# A nanobody against a Bacillaceae acylphosphatase

At one end of the binding site on this Bacillaceae acylphosphatase sits an aspartate, a negative charge on a loop just beyond a β-strand. That strand and a neighbouring helix form most of the surface facing the nanobody. Every structure and every effect on binding described here comes from computation, not experiment.

Target sequence: MRIHGIIHGRVQGVGFRFSAKQYAVKHNLCGWVKNKLDGTVEIEVEGKKSEMDSFLSELKRGFHPAIKVTDMILTPLDKEVGYQEFHIKH

Starting nanobody: QVQLQESGGGLVQAGGSLRLSCAASGRTSIIVLMGWFRQAPGKEREFVAAITLYMGLTKYVDSVKGRFTISRDNSKNTVYLEMNSLKPEDTAVYYCGAQNGVRIGPGIEVDMDYWGQGTQVTVSS

The two are predicted to dock like this:
């Protein structure tokens, strides 16, 4: 399965993208994460549903205290891309 | 296209129980949330309960809290509404709904994109 997300809150300049990569790798999930100019973070994550549930729960909690997630906009996508790693986009 | 099929409605005495089911078919991979609305005669359709298909986050209208439970069976693309301690004011057509995107903040935003045809629940005194 693949999910697209827009993450709002104190999520830029606080280690969010690095933490998202670390947790995605821990959960055997692939995709990408990037900062957007409007201060949000955009993410796409692909993998098994059980791992996705765990990852999204950690993301909602903010990974660690310097990060504050206020809102998540999640859209499941119909087709997998077949990402082979999780990387930070610039 | 997503199709939703409700079942489990019927006639029940006050204080009784019913379990509603809603099976999703078609492009179910694009669904992030499913739930229930109801419409009594002469009233607007009102929200009852919803569950996110990832993380299992739930939302209920206050009037059903503690009496109704929403759950999901992912293997069957089905959600259930277990209705206990039914009252005559719960009498309505119950509609299953589904949503292909969700905003999650302090709670979840419910704005259904797809609807079933409804199932009648009648609670007699």
């Amino acid at each position: 399965m693949r999910i697209h997300g827009i993450i709002h809150g104190r999520v830029q300049g606080v280690g969010f993208r690095f933490s998202a990569k670390q947790y995605a790798v821990k959960h055997n999930l692939c995709g990408w994460v990037k900062n957007k100019l409007d201060g949000t973070v955009e993410i796409e994550v692909e993998g098994k549903k059980s791992e996705m549930d765990s990852f999204l729960s950690e993301l909602k909690r903010g990974f660690h205290p310097a990060i504050k997630v206020t809102d998540m906009i999640l859209t499941p996508l119909d087709k997998e891309v077949g990402y082979q790693e999780f990387h930070i986009k610039h | 296209q997503v199709q939703l099929q409700e079942s489990g409605g019927g006639l029940v005495q006050a204080g009784g129980s019913l379990r509603l089911s809603c099976a999703a078919s078609g492009r179910t991979s694009i669904i992030v949330l499913m739930g229930w609305f109801r419409q009594a005669p002469g009233k607007e359709r009102e929200f009852v309960a919803a569950i996110t298909l990832y993380m299992g986050l739930t939302k209920y209208v206050d009037s059903v809290k503690g009496r109704f439970t929403i759950s999901r069976d992912n293997s069957k693309n089905t959600v259930y509404l277990e209705m206990n301690s039914l009252k005559p004011e719960d009498t309505a057509v119950y509609y299953c709904g589904a949503q292909n995107g969700v905003r999650i903040g302090p709670g979840i935003e419910v704005d259904m994109d797809y609807w079933g045809q409804g199932t009648q629940v009648t609670v007699s005194s």

Residues are numbered sequentially along each chain, without an antibody numbering scheme.

In the starting model, the binder's CDR1 gathers around the target's loop aspartate, Asp78, and nearby Pro76. CDR2 lies against the target helix that carries Lys49, Asp53, Leu56 and Lys60. CDR3 runs beside the target strand, with backbone hydrogen bonds from binder Val102 to target Leu74 and from binder Ile104 to target Met72. Each candidate is built from, and compared with, the parent sequence, meaning the best design up to that point.

## CDR1 and CDR3 along the target's loop and strand

The first candidate combines I30T and I31L in CDR1, and the predicted effect on binding is strongly negative. In the parent, Ile30 rests against target Asp78, while Ile31 only grazes target Pro76. The candidate cannot be placed reliably on the target, so there are no new contacts to interpret and neither substitution can be singled out.

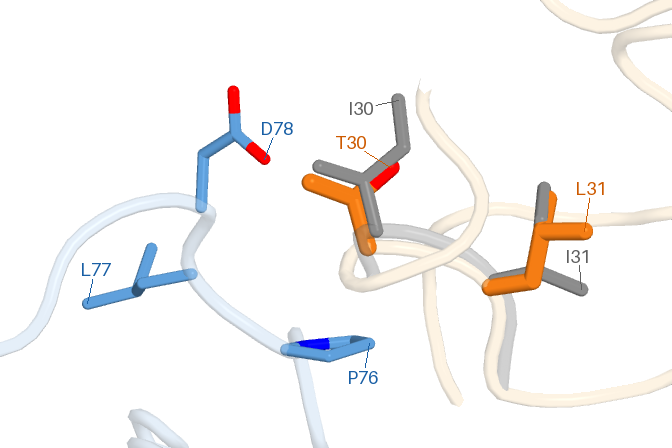
I30T and I31L overlaid on the parent's pose near target Pro76, Leu77 and Asp78, with old side chains gray, new ones orange and target residues blue. These views use one predicted model apiece and draw its polar contacts as dashes; the description keeps to bonds found in a majority of the models.

Following I31V and I104T, the binder is expected to bind much less tightly. Again no dependable complex emerges. Valine trims the CDR1 residue by one carbon, while threonine puts a hydroxyl in CDR3 where Ile104 lay against target Lys60. Both keep isoleucine's β-branching, so that feature alone seems insufficient at one or both positions.

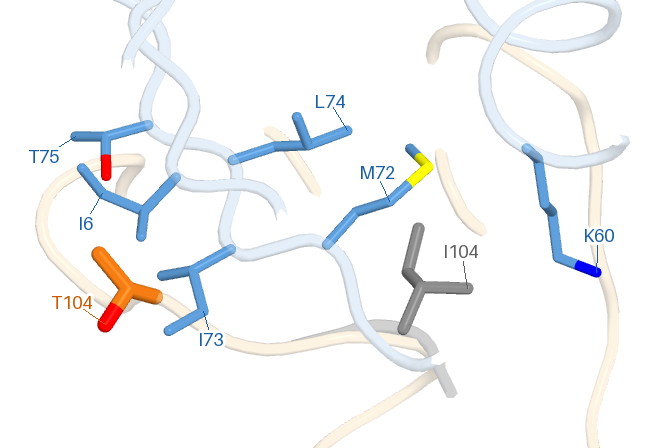
I104T overlaid on the parent's pose, with target Lys60 and Met72 to Thr75.

The I30T and M112P candidate is predicted to bind more strongly than the parent. Thr30 touches target Asp78 as isoleucine did, and a small polar side chain may be a better neighbour for a carboxylate. Position 112, in CDR3, has no lasting target contact as either methionine or proline, though proline could stiffen the loop. The gain cannot be assigned to either, and both enter the parent sequence. Since Thr30 is accepted here, I31L becomes the likelier source of the first candidate's loss.

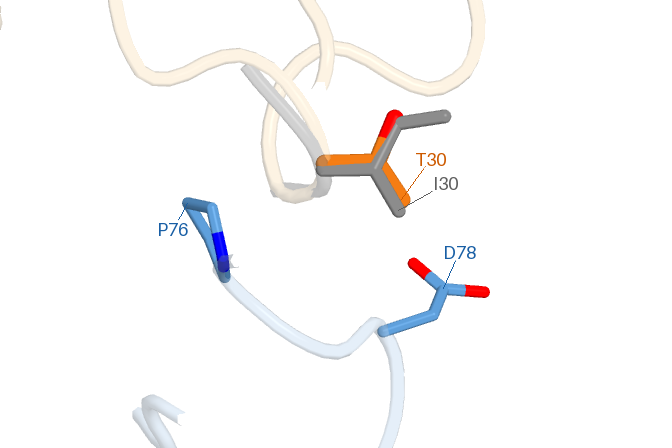
I30T beside target Pro76 and Asp78.

Carrying I31R and R103S, the binder is predicted to bind far worse than its new parent. The parent's Arg103, in CDR3, lies across target Asp71 and Ile73 and forms a salt bridge with the aspartate. Serine offers neither the reach nor the charge, and arginine at 31 brings a long, charged side chain into CDR1. With no trustworthy model of the complex, their shares of the loss remain unknown.

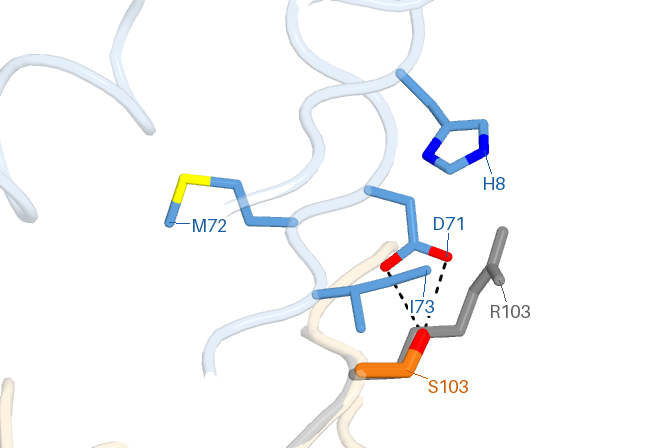
R103S with target His8, Asp71, Met72 and Ile73.

When G101T is introduced into the parent, predicted binding improves. Gly101, in CDR3, only brushes target Leu74 and Thr75, whereas Thr101 makes a hydrogen bond to Thr75. The binder's Tyr54 also gains contact with target Leu56. Threonine probably helps by supplying a polar partner where there was no side chain, and it may restrain a flexible backbone too. G101T joins the parent sequence.

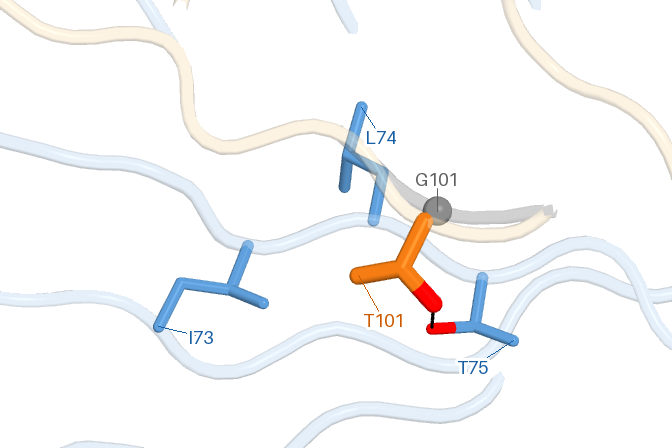
G101T alongside target Ile73, Leu74 and Thr75.

## CDR2 and CDR3 between helix and strand

The computed effect of Y54F on binding is neutral. By now the parent's Tyr54, in CDR2, nestles among target Met1, Ile3, Lys49, Met52, Leu56 and Pro76, and phenylalanine touches the same residues. In this largely hydrophobic patch, the ring appears to matter more than the hydroxyl. The parent keeps tyrosine.

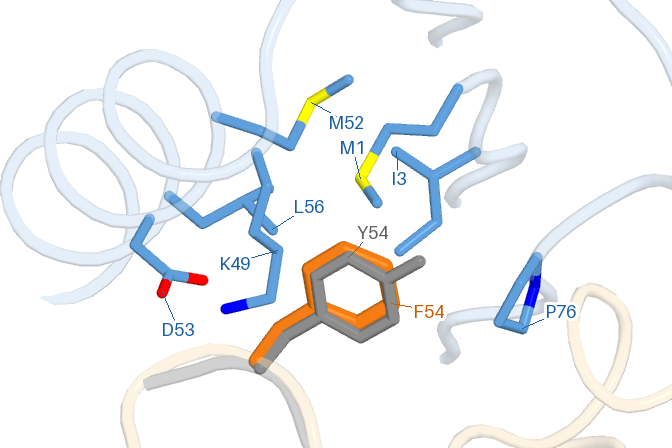
Y54F among target Met1, Ile3, Lys49, Met52, Asp53, Leu56 and Pro76.

With L57D and R103V, this binder is expected to hold the target less tightly. In CDR2, Asp57 turns leucine's nonpolar contact with target Lys60 into a salt bridge. In CDR3, Val103 still touches target Ile73 but gives up arginine's contact and salt bridge with Asp71. Binder Tyr54 also loses target Met52 and Leu56. The new charge pair apparently fails to repay these losses, although neither substitution is tested alone.

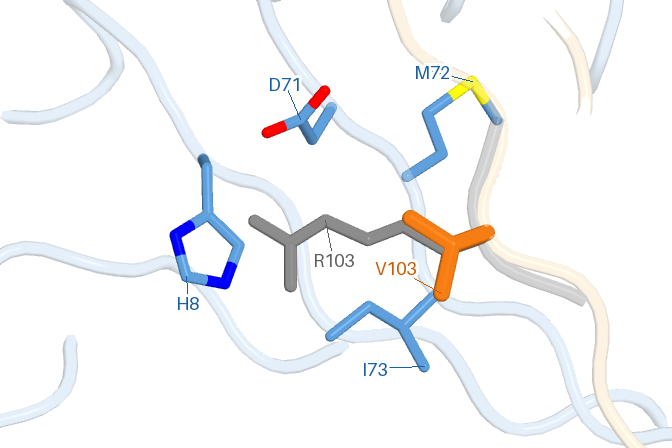
R103V with target His8, Asp71, Met72 and Ile73.

The I104R candidate is expected to show much weaker binding than the parent. Ile104 both leans on target Lys60 and pairs its backbone with target Met72, and with arginine there the model finds no convincing arrangement. A long cation beside a lysine is plausibly a poor replacement for a compact hydrophobic group. The parent is unchanged.

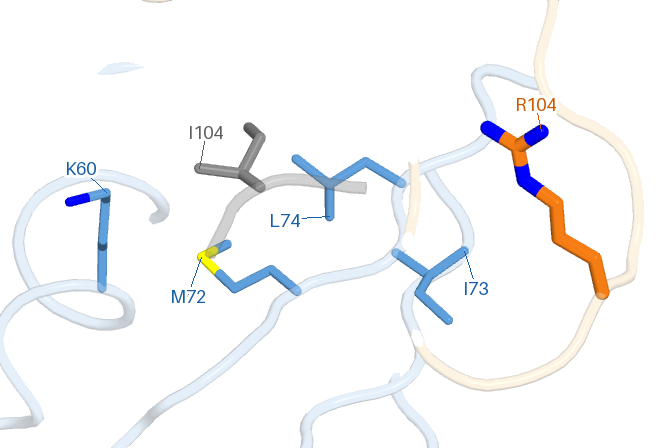
I104R overlaid on the parent's pose, with target Lys60, Met72, Ile73 and Leu74.

## The Asp78 loop and the strand leading to it

Carrying T30Y and V32L in CDR1, the binder fares far worse in predicted binding. Locally there are gains: Tyr30 adds a hydrogen bond to target Asp78, and Leu32 reaches target Leu74 and Thr75 as well as Pro76. In CDR2, Tyr54 and Met55 pick up target Asp53 and Lys60, respectively. However, binder Ser29 loses its hydrogen bond to Asp78, Leu53 loses its backbone hydrogen bond to target Lys49, and Tyr54 leaves target Ile3. The added bulk seems to shift the binder out of its earlier fit.

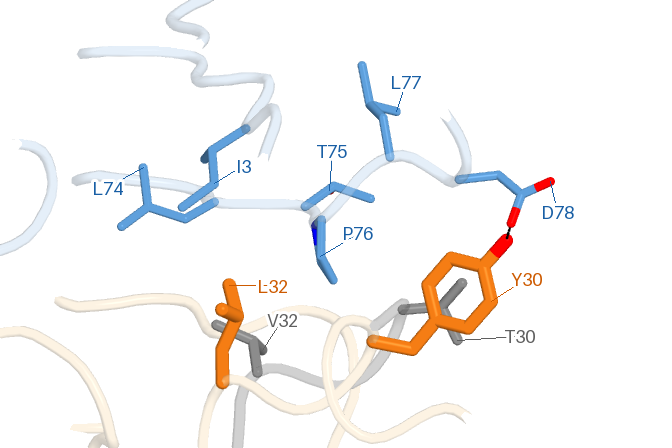
T30Y and V32L with target Ile3 and the stretch from Leu74 to Asp78.

When R27M and V102K are introduced together, predicted binding declines sharply. Methionine cannot reproduce the salt bridge from CDR1's Arg27 to target Asp78. Lysine puts a charge on the CDR3 residue whose backbone pairs with target Leu74. Either could be costly, but the modelled complex is too uncertain to tell them apart.

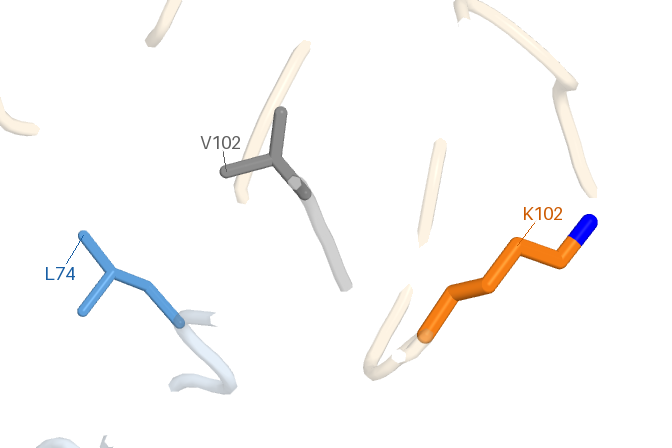
V102K overlaid on the parent's pose beside target Leu74.

The expected effect of I104Q on binding is strongly negative. Glutamine keeps the backbone hydrogen bond to target Met72 but loses the contact with Lys60. Backbone pairing therefore seems not to be enough at this position. Lysine has a hydrocarbon stem below its charged tip, and isoleucine probably suits that surface better than a polar amide does.

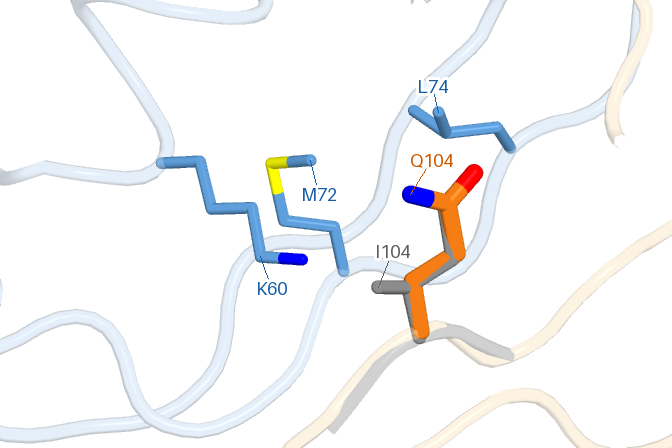
I104Q with target Lys60, Met72 and Leu74.

Following S29I and G105D, the binder is predicted to bind far less tightly. In CDR1, Ile29 still touches target Asp78 but cannot replace serine's hydrogen bond. In CDR3, Gly105 had only skimmed target Thr70 and Asp71, and Asp105 now forms a salt bridge with Lys60. Binder Tyr54 loses target Met52. Depriving a carboxylate of a partner or removing glycine's flexibility could each outweigh the new bridge.

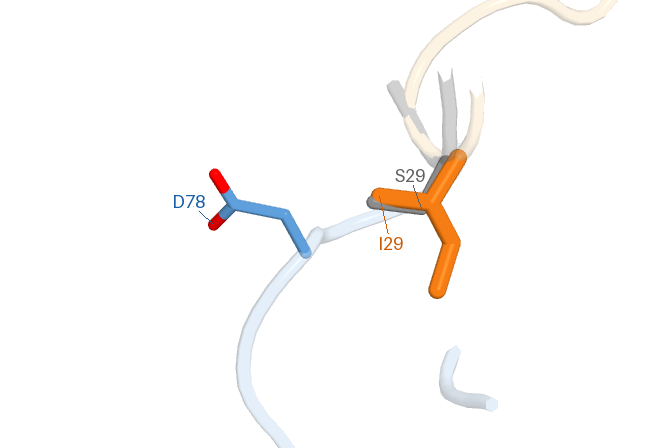
S29I beside target Asp78.

The V102L candidate is expected to bind much more weakly than the parent. Leucine keeps the backbone hydrogen bond to target Leu74 and adds nonpolar contact with it. Elsewhere, binder Thr101 loses its hydrogen bond to target Thr75, Thr30 loses Asp78, and Tyr54 loses Met52. Valine's compact, β-branched shape favors an extended backbone and may let all three CDRs settle together, so even a conservative substitution can have distant costs.

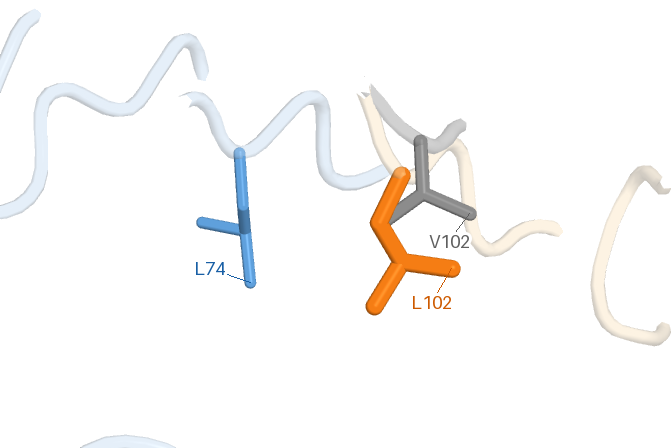
V102L next to target Leu74.

## Around Asp71, Lys60 and Pro76

Carrying R103K, the binder is computed to bind about as well as the parent. Lysine still lies against target Asp71 and Ile73, although the salt bridge is no longer seen. That particular bridge thus looks dispensable when a long, positive side chain covers the same surface, which neither serine nor valine could do. Arg103 stays in the parent.

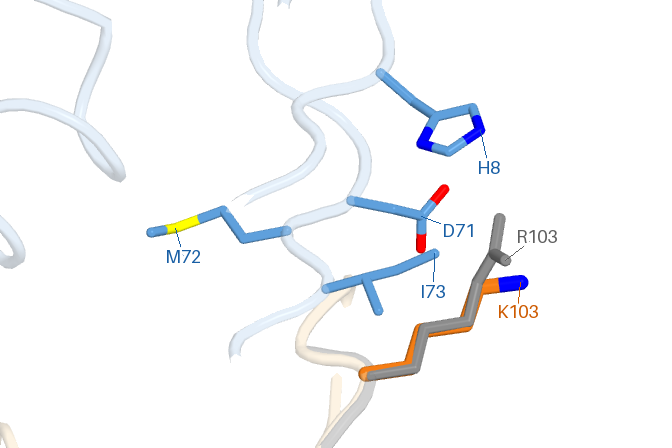
R103K with target His8, Asp71, Met72 and Ile73.

When V32W and G105R enter the parent, predicted binding falls steeply. Trp32 extends from target Pro76 to Ile3, Leu56 and Leu74, and Arg105 makes a salt bridge with target Asp71. Meanwhile, binder Tyr54 gains target Asp53 but loses Ile3 and Met52, and binder Leu53 loses its backbone hydrogen bond to Lys49. This resembles the candidate containing V32L, suggesting that larger residues at 32 compete with Tyr54 for space. Both candidates have a second substitution, so the explanation is tentative.

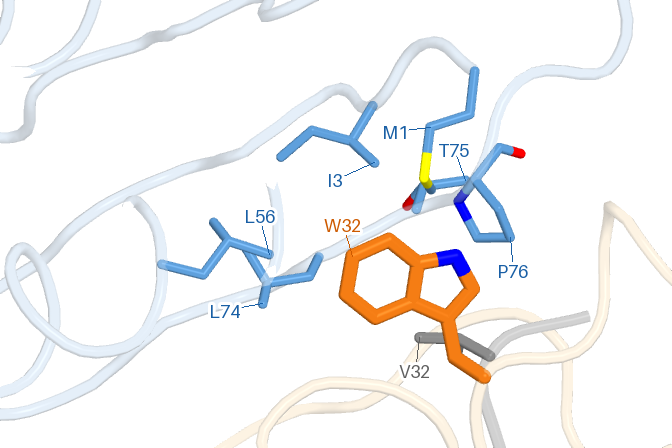
V32W among target Met1, Ile3, Leu56, Leu74, Thr75 and Pro76.

The modelled effect of I104D on binding is severely negative. An aspartate might seem a natural partner for target Lys60, yet no credible bound structure results. Together with arginine and glutamine, this suggests that position 104 needs hydrophobic bulk, which neither sign of charge can replace.

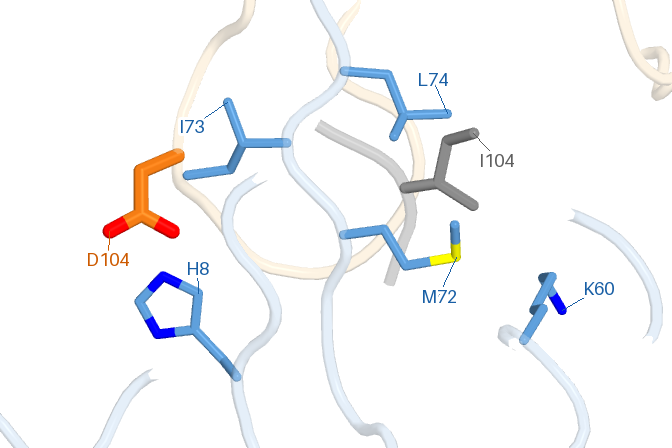
I104D overlaid on the parent's pose, with target His8, Lys60 and Met72 to Leu74.

Following I31K, the binder is expected to bind less tightly. Ile31 has only a glancing contact with target Pro76, and lysine makes no persistent contact at all. The larger change is next door, where binder Arg27, Ser29 and Thr30 lose their salt bridge, hydrogen bond and close contact with target Asp78, respectively. Ile31 may therefore hold CDR1 in shape, which would also fit the poor predictions for the candidates with leucine, valine or arginine here.

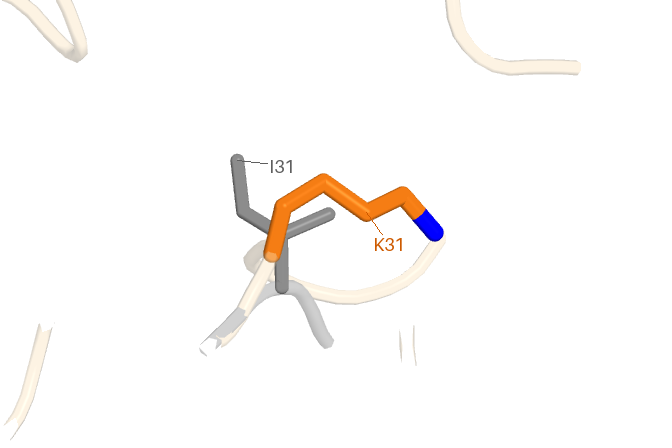
I31K, with no target residue near enough to be drawn.

The I104P candidate is predicted to show far weaker binding than the parent, and its position on the target is unresolved. Proline is nonpolar, but its ring offers less reach toward target Lys60. It also lacks a backbone NH and restricts the chain, which probably interferes with pairing to target Met72. The parent keeps Ile104.

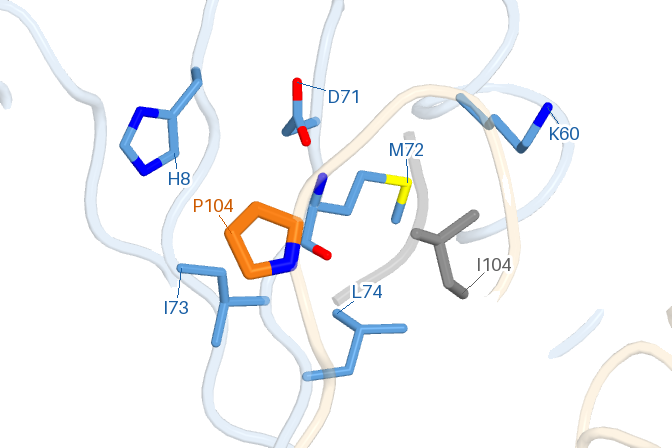
I104P overlaid on the parent's pose, with target His8, Lys60 and Asp71 to Leu74.

## The whole interface

The best design carries I30T, G101T and M112P. It is predicted to bind far better than the starting nanobody, and its interface is modelled with confidence.

Final nanobody: QVQLQESGGGLVQAGGSLRLSCAASGRTSTIVLMGWFRQAPGKEREFVAAITLYMGLTKYVDSVKGRFTISRDNSKNTVYLEMNSLKPEDTAVYYCGAQNTVRIGPGIEVDPDYWGQGTQVTVSS

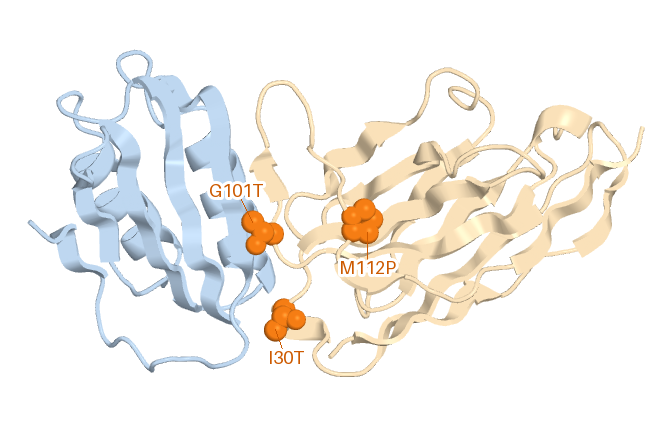
The final complex, with the target pale blue, the binder pale orange and side chains that differ from the start as orange spheres.

Along the target strand, the predictions favor backbone pairing with Met72 and Leu74, supported by compact, branched hydrophobic residues: the binder's Ile104 and Val102. Binder Thr101 adds a hydrogen bond to target Thr75, and a long, positive side chain at 103, arginine or lysine, covers target Asp71 and Ile73.

The hydrophobic patch around target Ile3, Met52 and Leu56 suits an aromatic ring at binder position 54, either tyrosine or phenylalanine. Target Asp78 is best served in these models by the binder's Arg27, Ser29 and Thr30, apparently supported by Ile31, with a small Val32 beside target Pro76. Pro112 is retained, though its own contribution is unknown.

The predictions argue against polar or charged residues or proline at 104, a longer side chain at 102, and lysine at 31. Less firmly, because the substitutions came in pairs, they also disfavor extra bulk at 32 and replacing Gly105. On this target, they favor side chains that leave the existing fit intact over new contacts or salt bridges gained at its expense.